Designing an antibody against a DUF1064 protein

How can an antibody hold a site where greasy side chains lie among acidic and basic ones? That is the problem posed by a patch of helix and loop on a DUF1064 domain-containing protein from a marine sediment metagenome. All structures and binding outcomes here are computed, not measured.

Target: MNKYGAVRTFSALCGRQFDSKAEMRRAEELALMEKGDLIMDLEYQVKFVLCAKPRITITVDFKYYDCEKRLKVHEDVKGILTRDFRTKMAWLEQLHGIQVILSGNQDKLWKGY

Starting antibody Fv: VH: QVQLQESGAELVRPGASVKLSCKASGYSPTIPQSNWVKQRPGQGLEWIGNISPRRNTINYNQKFKDKATLTVDKSSNTAYIQLSSPTSEDSAVYYCTRLGRIAWYWGQGTTLTVSA VL: DIQLTQSPALMSASPGEKVTMTCSASSSVKGIYWYQQKPRSSPKPWIYLTSRLLSGVPARFSGSGSGTSYSLTISSMEAEDAATYYCQQGFSVPQTFGGGTKLELK

Here is the predicted structure of the unmutated complex.
């Protein structure tokens, strides 16, 4: 159990551990969609460097190509959206034009600050 | 959402090749993987194979590799299964299936009857 | 090929009884799908990824298991639950189905 009470969970389907049950559940849905050709190029724990000195990074839970929408998706499963993470998402958008979808209930774009 | 409409029931003589179709309706700019499943009367389900236009792959259950041919027409979003040299053992309901974002979509099934 | 063996092949339950049926795989699988089929109807997706209920499936249904051993449970039988239930593995080629468990209302 990590600092925030989330239980690390192993997925046999994905062959890896996840930091929470919610993240694991979404990962398995995405893996199934990839098998069915609805998405492709699924990646987990995608890291971006926002600043080199001091070193500041953001890690996004998932990256994939949505074959029906014909666009790349960056997605993160969040129960509680910290101010630190909100700042990093805004920074990521400014640097690379990447808008992170926050999932847990629905596919929604995050809102800027 | 995606709906799968299979072709109508067929009655064929032994040896007369038959081609069954499965048309998807709903929004989809490309054709995802399509699967075919056989069910003989009063019996269980057998996976025949799948075809993925996006991956350019076809996989057959070894049992059916000399019986079934899977194709897709991308322009009409229609998957096909052709059965060669049908016998009474080929009399069954044939389902097409595709994975959606939440669940598998199943067609209504096509009944094939091969006369004696 | 991964063989799926469902047990029992046939069972009966009275309204309100707990029902459990099993699906055993000949080698480890990454998860199981369950389908409900009534006469003259196509199979309906019921449970995906071992334990996840499809929308509209009553909460009295549950799925569990890992590796080679999986089960479907109905906490309290209702008349509408009488059907044949199939398990499937869809991750190893060829995809395979279990032989089915026919559940009848007693």
């Amino acid at each position: 159990m990590n600092k925030y009470g989330a239980v690390r969970t192993f997925s046999a389907l994905c062959g890896r551990q996840f930091d929470s049950k919610a993240e694991m559940r979404r990962a398995e849905e995405l893996a199934l969609m990839e098998k069915g050709d609805l998405i492709m190029d699924l990646e987990y724990q995608v890291k971006f460097v926002l600043c080199a000195k001091p070193r500041i990074t953001i890690t996004v839970d998932f990256k994939y190509y949505d074959c029906e929408k014909r666009l790349k998706v960056h997605e993160d499963v969040k129960g509680i959206l910290t101010r630190d993470f909100r700042t990093k998402m805004a920074w990521l958008e400014q640097l690379h034009g990447i808008q992170v979808i926050l999932s847990g209930n629905q596919d929604k774009l995050w809102k800027g600050y | 959402q995606v709906q799968l409409q299979e072709s109508g029931a067929e009655l064929v003589r032994p040896g007369a090749s038959v081609k069954l179709s499965c048309k998807a309706s709903g929004y989809s700019p490309t054709i995802p993987q399509s699967n075919w499943v056989k069910q003989r009367p009063g019996q269980g389900l057998e996976w025949i194979g799948n075809i993925s236009p996006r991956r350019n792959t076809i996989n057959y259950n070894q049992k059916f590799k000399d019986k079934a041919t899977l194709t897709v027409d991308k322009s009409s979003n229609t998957a096909y299964i052709q059965l060669s040299s049908p016998t009474s053992e080929d009399s069954a309901v044939y389902y097409c299936t595709r994975l959606g974002r939440i669940a598998w979509y199943w067609g209504q099934g096509t009944t094939l009857t091969v006369s004696a | 090929d991964i063989q799926l063996t469902q047990s029992p092949a046939l069972m009966s339950a009275s309204p309100g009884e707990k029902v459990t049926m099993t699906c055993s795989a000949s080698s480890s699988v990454k998860g199981i799908y369950w389908y409900q089929q009534k006469p003259r109807s196509s199979p309906k997706p019921w449970i995906y990824l071992t334990s996840r209920l499809l929308s509209g499936v009553p909460a009295r249904f549950s799925g569990s298991g890992s590796g080679t051993s999986y089960s479907l449970t109905i906490s309290s039988m209702e008349a509408e639950d009488a059907a044949t239930y199939y398990c499937q593995q869809g991750f190893s080629v060829p995809q395979t189905f279990g032989g089915g468990t026919k559940l009848e209302l007693k």

Numbering is sequential along each chain. Antibody residues are marked heavy or light; all others are the target's. Each variant is made from the incumbent, the best design so far.

Problem: Heavy Leu99 rests on Leu32 and Gly36; light Tyr48 grazes the helix. Describe the change in predicted affinity with proline and methionine, respectively, in their place.

Solution: Predicted affinity holds steady, and the incumbent stays. Proline touches Gly36 and Leu38, perhaps trading one nonpolar contact for another.

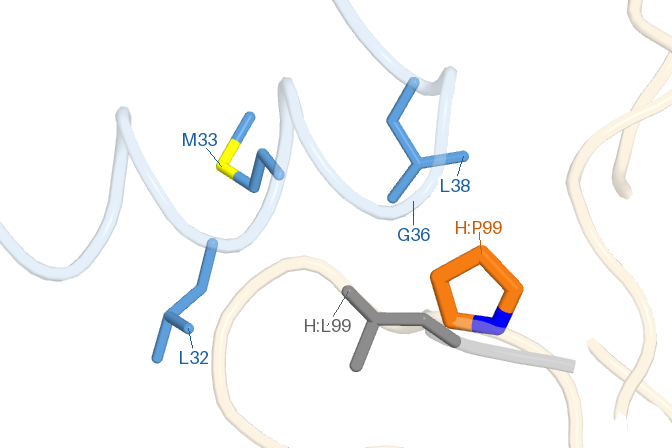
Proline in place of heavy Leu99, with old side chain gray, new orange, and target Leu32, Gly36 and Leu38 blue. These views use one predicted model apiece and draw its polar contacts as dashes; some don't hold up in repeat predictions, and the text doesn't count them.

Problem: Gain, loss or no change from aspartate, glycine, glutamine and serine in place of light Tyr48, Leu49, Arg52 and Phe91? The leucine and phenylalanine cover Leu13 and Leu32; the arginine pairs with Glu28 and Glu29.

Solution: A large predicted loss, with no reliable pose. Stripping away both nonpolar cover and salt bridges is the likely cause.

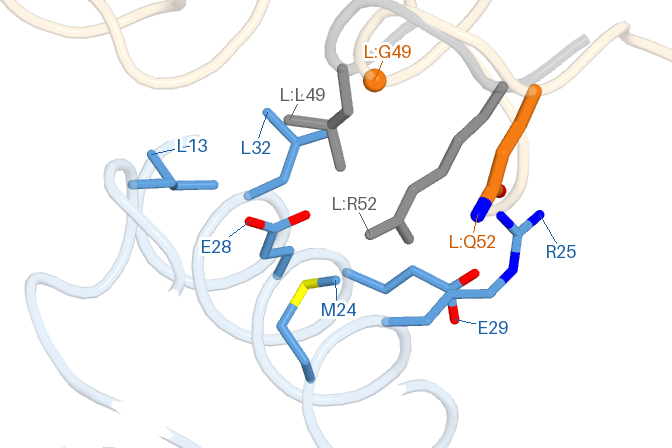
Light Gln52 and Gly49, overlaid on the earlier pose near Leu13, Glu28 and Glu29.

Problem: Heavy Ser28 grazes Glu68; the light Gly90 backbone hydrogen-bonds to Lys35. With glycine and lysine in their place, is the variant a poorer binder?

Solution: Yes, it is predicted to be poorer. The new lysine only brushes Lys35, possibly because like charges repel.

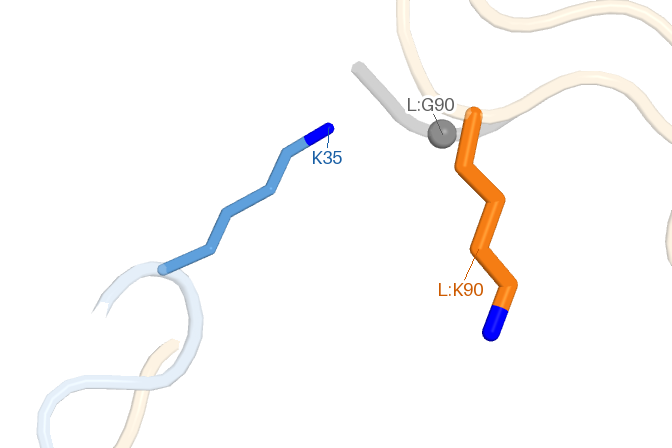
Lysine in place of light Gly90, beside Lys35.

Problem: Judge arginine in place of heavy Gly100, which skims Leu38, with glutamate in place of light Gly90, the partner of Lys35. Does binding drop?

Solution: No, predicted binding holds steady, and neither edit is kept. Glutamate retains the backbone bond and lies against Lys35, but losses elsewhere may offset this.

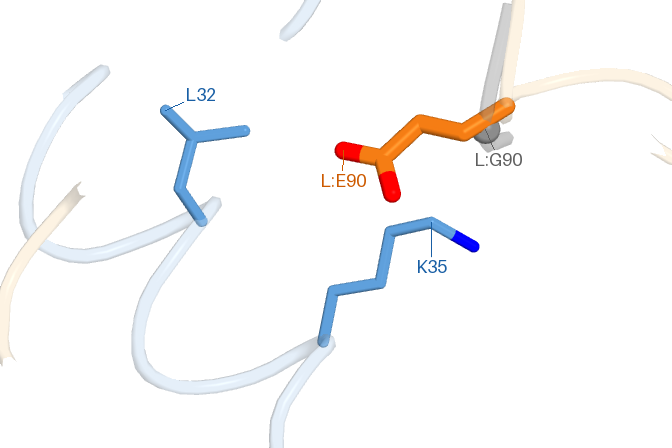
Glutamate in place of light Gly90, near Leu32 and Lys35.

Problem: A variant has alanine, leucine, leucine and valine in place of heavy Pro29, Pro32, Gln33 and Ile102. The first touches Glu68, the next two the Lys35–Leu38 stretch, the last nothing steadily. Would it lose grip?

Solution: No, its predicted grip tightens, and it becomes the incumbent. The pose shifts: heavy Val102 meets Glu29 and Leu32 and bonds backbone to backbone with Tyr113, while heavy Arg101 reaches Trp110. Engaging the target's tail may explain the gain, though no edit is isolated.

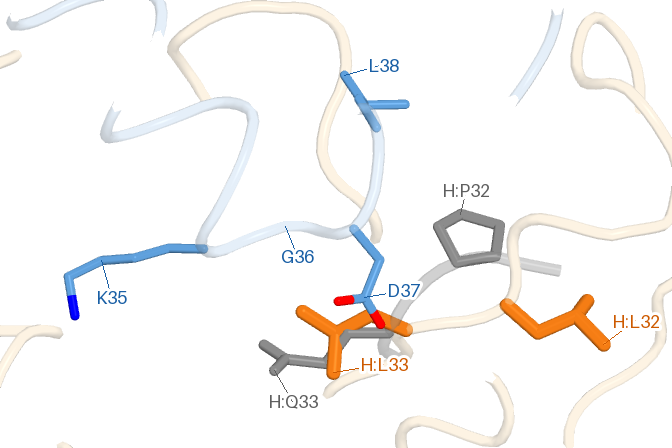
Leucines in place of heavy Gln33 and Pro32, near Gly36, Asp37 and Leu38.

Problem: Heavy Leu33 touches Gly36 and Asp37; heavy Arg101 holds Glu29, Trp110 and Tyr113; light Tyr33 and Tyr48 adjoin target Leu32. True or false: phenylalanine, tyrosine, arginine and valine in their place would favor binding.

Solution: False; they strongly disfavor predicted binding. No dependable pose emerges, and losing the Glu29 salt bridge may contribute.

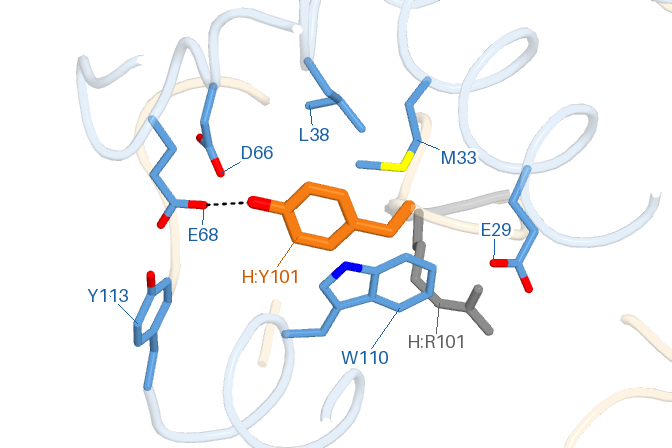
Tyrosine in place of heavy Arg101, with Glu29, Trp110 and Tyr113.

Problem: Describe the change in predicted affinity from leucine and methionine in place of heavy Arg101 and Val102, plus glutamine and tyrosine in place of light Tyr48 and Arg52. The originals contact Glu28, Glu29, Leu32 and the tail.

Solution: Predicted affinity falls steeply, leaving the pose uncertain. Two helix glutamates lose their arginine partners, a plausible cause.

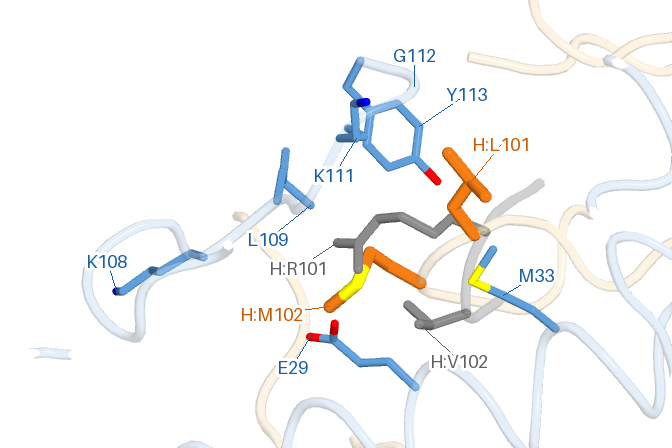
Heavy Leu101 and Met102, with target Glu29, Met33 and Tyr113.

Problem: Heavy Leu99 lies against Met33, Gly36 and Leu38, and light Leu54 against Tyr113. Gain, loss or no change from lysine and glutamine in their place?

Solution: A large predicted loss. Lysine touches only Leu32, and several Tyr113 contacts vanish. Polar side chains probably suit these nonpolar surfaces poorly.

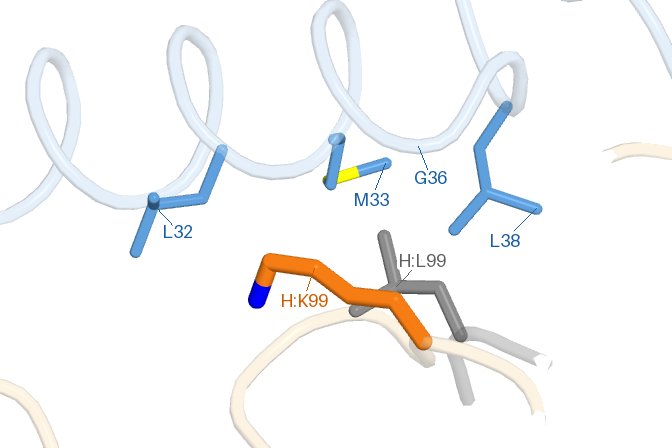
Lysine in place of heavy Leu99, near Leu32, Met33 and Leu38.

Problem: Heavy Ala103 nestles against Tyr113 and bonds to its backbone; light Phe91 covers Leu13, Leu32 and Lys35. With isoleucine and leucine in their place, is the variant a poorer binder?

Solution: Yes, poorer in the prediction. Isoleucine loses Tyr113 and leucine loses Leu32, suggesting that one is too bulky or the other too small.

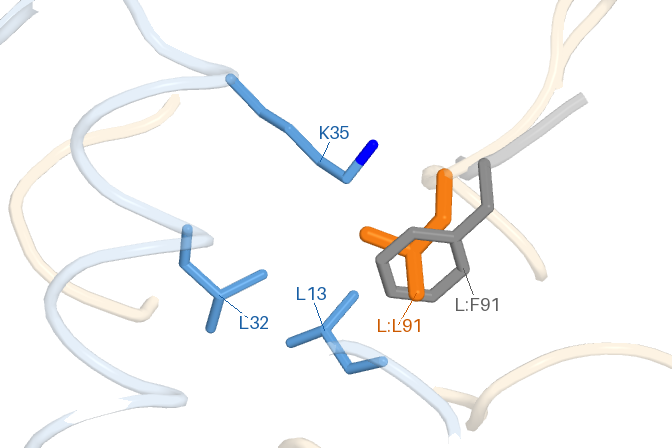
Leucine in place of light Phe91, near Leu13, Leu32 and Lys35.

Problem: Judge phenylalanine and asparagine in place of heavy Tyr27 and Arg101, with asparagine and glutamate in place of light Tyr33 and Leu49. The tyrosines graze the target, the arginine pairs with Glu29, and the leucine touches Leu13, Glu28 and Leu32. Does binding drop?

Solution: Yes, predicted binding drops sharply, without a trustworthy pose. Removing positive charge and adding negative charge probably works against the helix glutamates.

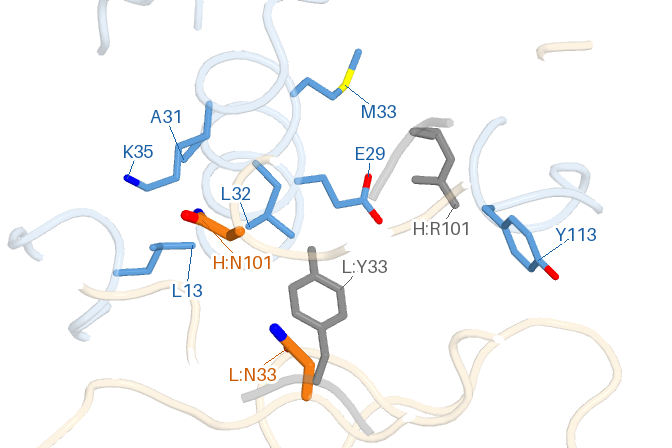
Heavy Asn101 and light Asn33, overlaid on the earlier pose near Glu29 and Leu32.

Problem: Heavy Tyr27 skims Glu68, heavy Val102 holds helix and tail, and light Leu49 and Phe91 share target Leu13 and Leu32. With histidine, isoleucine, tryptophan and glutamine in their place, would the variant lose grip?

Solution: Yes, its predicted grip loosens greatly. The pose shifts, isoleucine makes no lasting contact, and both light positions leave Leu13, suggesting a poor fit.

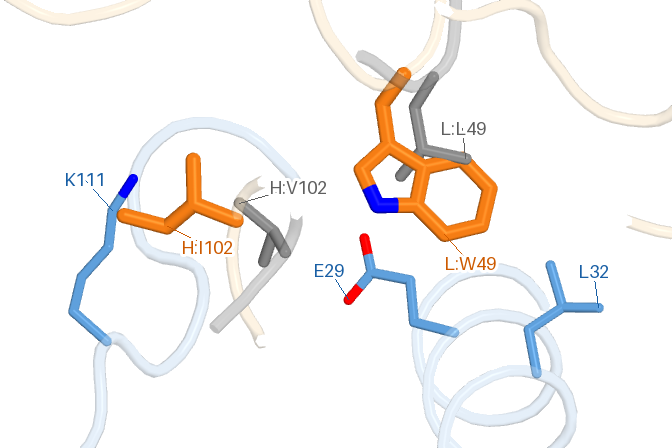
Light Trp49 and heavy Ile102 near Glu29 and Leu32, with the old binder overlaid on the new pose.

Problem: True or false: valine in place of heavy Arg101, with methionine, lysine and tyrosine in place of light Lys30, Ser55 and Phe91, would favor binding. Their current partners include Glu29, Leu13, Lys111 and Leu32, respectively.

Solution: False; predicted binding suffers greatly. Valine reaches only Met33, tyrosine keeps only Leu13, and several tail contacts disappear, probably weakening the interface together.

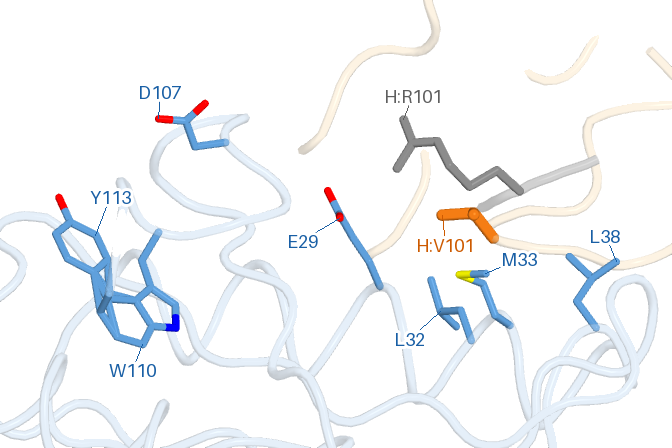
Valine in place of heavy Arg101, with Glu29, Met33 and Trp110.

Problem: Describe the change in predicted affinity from phenylalanine, threonine and isoleucine in place of heavy Tyr27, Gly100 and Arg101, plus glutamate in place of light Tyr33. Only the arginine, on Glu29 and the tail, has firm contacts.

Solution: Predicted affinity falls sharply. Phenylalanine gains Glu68, but isoleucine merely brushes Met33 and Leu38, likely a poor exchange for arginine's contacts.

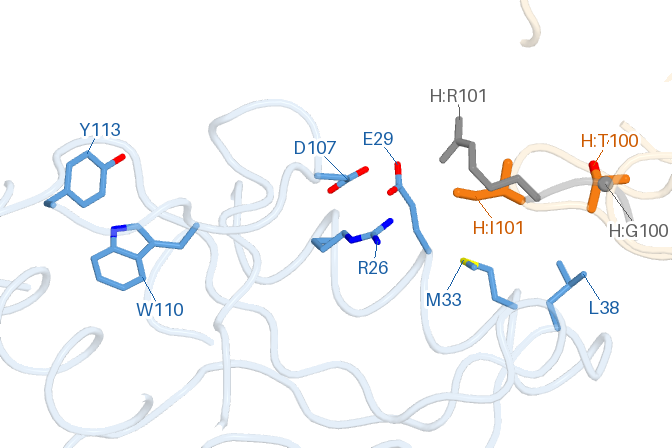
Heavy Ile101 and Thr100, with target Glu29, Met33 and Leu38.

Problem: Gain, loss or no change from leucine in place of heavy Arg101, with valine, methionine and tyrosine in place of light Leu49, Ser55 and Phe91? The originals engage Glu29, the tail, Leu13 and Leu32.

Solution: A large predicted loss. Leucine settles on Met33, and valine hardly reaches the target leucines. The missing salt bridge and thinner packing may both matter.

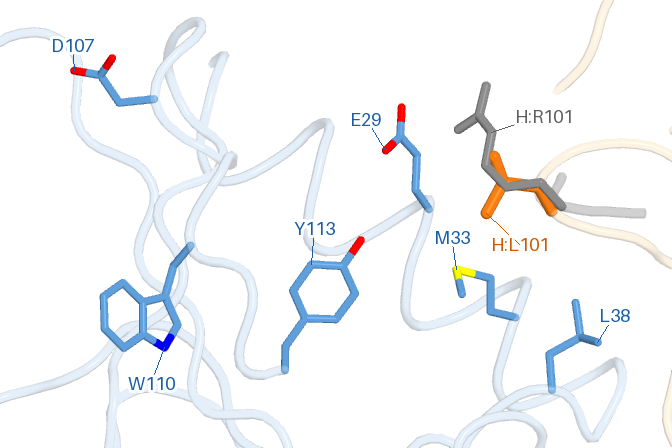
Leucine in place of heavy Arg101, with Glu29, Met33 and Trp110.

Problem: A variant has glycine, arginine, lysine and threonine in place of heavy Ser28, Thr30, Leu33 and Ala103. These touch, in order, Glu68, nothing steadily, Gly36 with Asp37, and Tyr113. Is it a poorer binder?

Solution: Yes, it is modelled as poorer. Arginine pairs with Glu68 and lysine bonds to the Lys35 backbone, but threonine loses Tyr113. The new polar bonds apparently cannot repay the lost contacts.

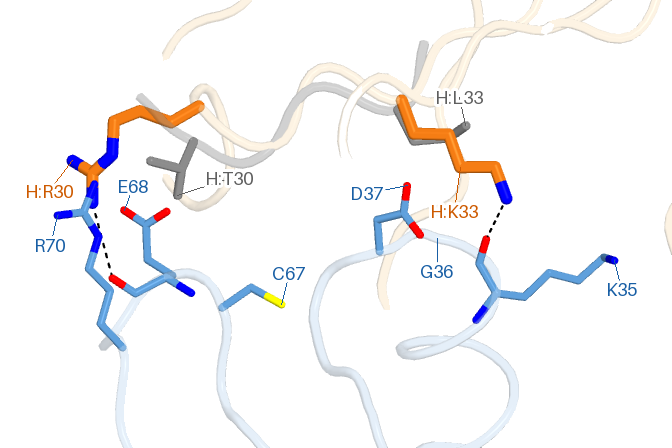
Heavy Lys33 and Arg30, with target Lys35, Asp37 and Glu68.

Problem: Judge methionine in place of heavy Tyr27, which skims Glu68, with lysine in place of light Leu49, which touches Leu13, Glu28 and Leu32. Does binding drop?

Solution: Yes, predicted binding drops steeply, and no pose is reliable. Despite nearby Glu28, a charge between two leucines is probably costly.

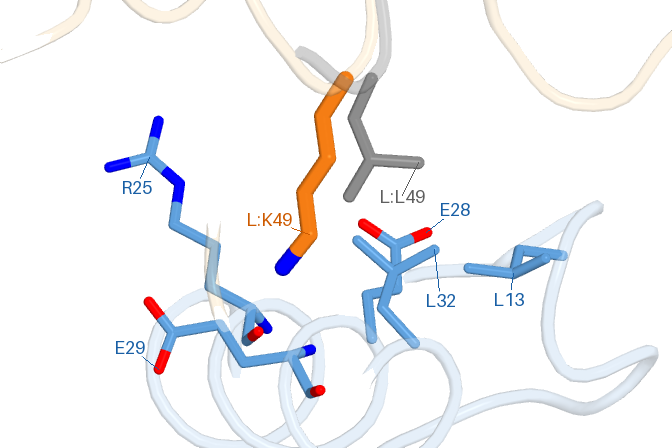
Light Lys49, overlaid on the earlier pose near Leu13, Glu28 and Leu32.

Problem: Light Gly90 and Gln95 make no lasting contact in the incumbent. With valine and tryptophan in their place, would the variant lose grip?

Solution: No, its predicted grip tightens, and it becomes the incumbent. Both press against Lys35, and the valine backbone hydrogen-bonds to it. Together they probably shelter the lysine's hydrocarbon stem.

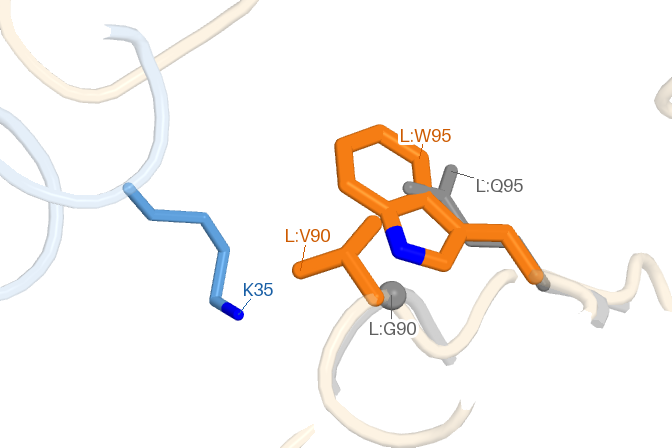
Light Val90 and Trp95, beside target Lys35.

Problem: Heavy Arg54 touches Cys67, heavy Val102 the helix and tail, light Leu54 Tyr113, and light Val90 Lys35. True or false: isoleucine in place of heavy Val102, with tyrosine in place of the other three, would favor binding.

Solution: False; predicted binding is far weaker. Heavy Tyr54 adds Met40, but heavy Ile102 and light Tyr54 lose the tail, and light Tyr90 moves to Leu32. Heavy Arg101 swings to Asp66 and Glu68, as in earlier designs with this isoleucine, hinting that its extra bulk hinders tail binding.

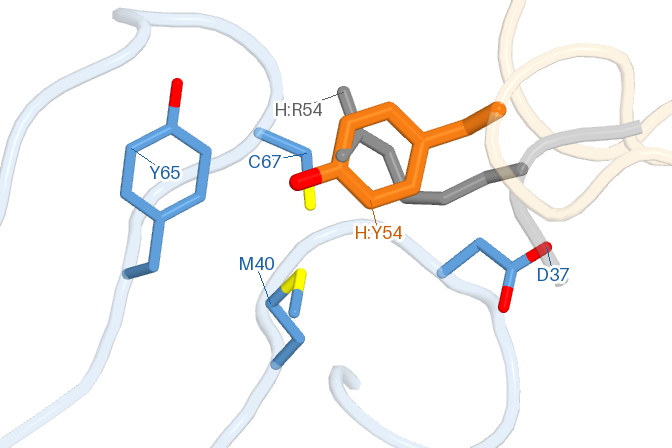
Tyrosine in place of heavy Arg54, near Met40 and Cys67.

The best design carries heavy Ala29, Leu32, Leu33 and Val102 with light Val90 and Trp95. It is predicted to bind far better than the start, with moderate confidence in its interface.

Final design: VH: QVQLQESGAELVRPGASVKLSCKASGYSATILLSNWVKQRPGQGLEWIGNISPRRNTINYNQKFKDKATLTVDKSSNTAYIQLSSPTSEDSAVYYCTRLGRVAWYWGQGTTLTVSA VL: DIQLTQSPALMSASPGEKVTMTCSASSSVKGIYWYQQKPRSSPKPWIYLTSRLLSGVPARFSGSGSGTSYSLTISSMEAEDAATYYCQQVFSVPWTFGGGTKLELK

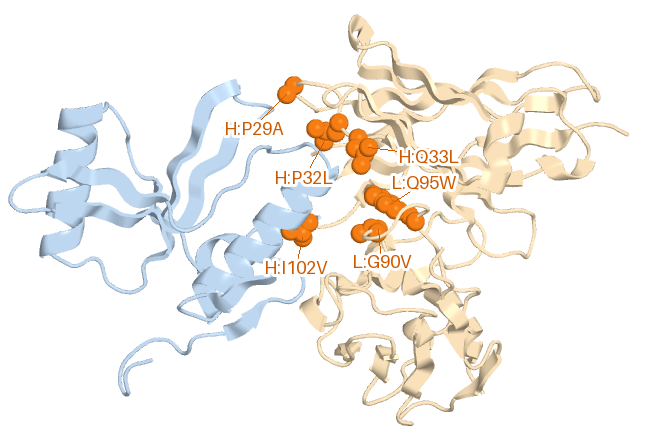
The final complex, target pale blue and antibody pale orange, with changed side chains as orange spheres.

What does this target want? The predictions favor a nonpolar center: light Leu49 and Phe91 over target Leu13 and Leu32, heavy Leu99 against Met33, Gly36 and Leu38, and light Val90 and Trp95 around target Lys35. They favor arginines facing the surrounding acids: light Arg52 at Glu28, heavy Arg101 at Glu29, and the unvaried heavy Arg55 at Asp37. Small side chains at heavy 102 and 103 appear to let the backbone pair with Tyr113.

Because edits came in groups, single-position lessons remain inferences. Still, the predictions argue against replacing heavy Arg101, enlarging the two residues after it, swapping light Phe91, or putting charge at light 49 or heavy 99.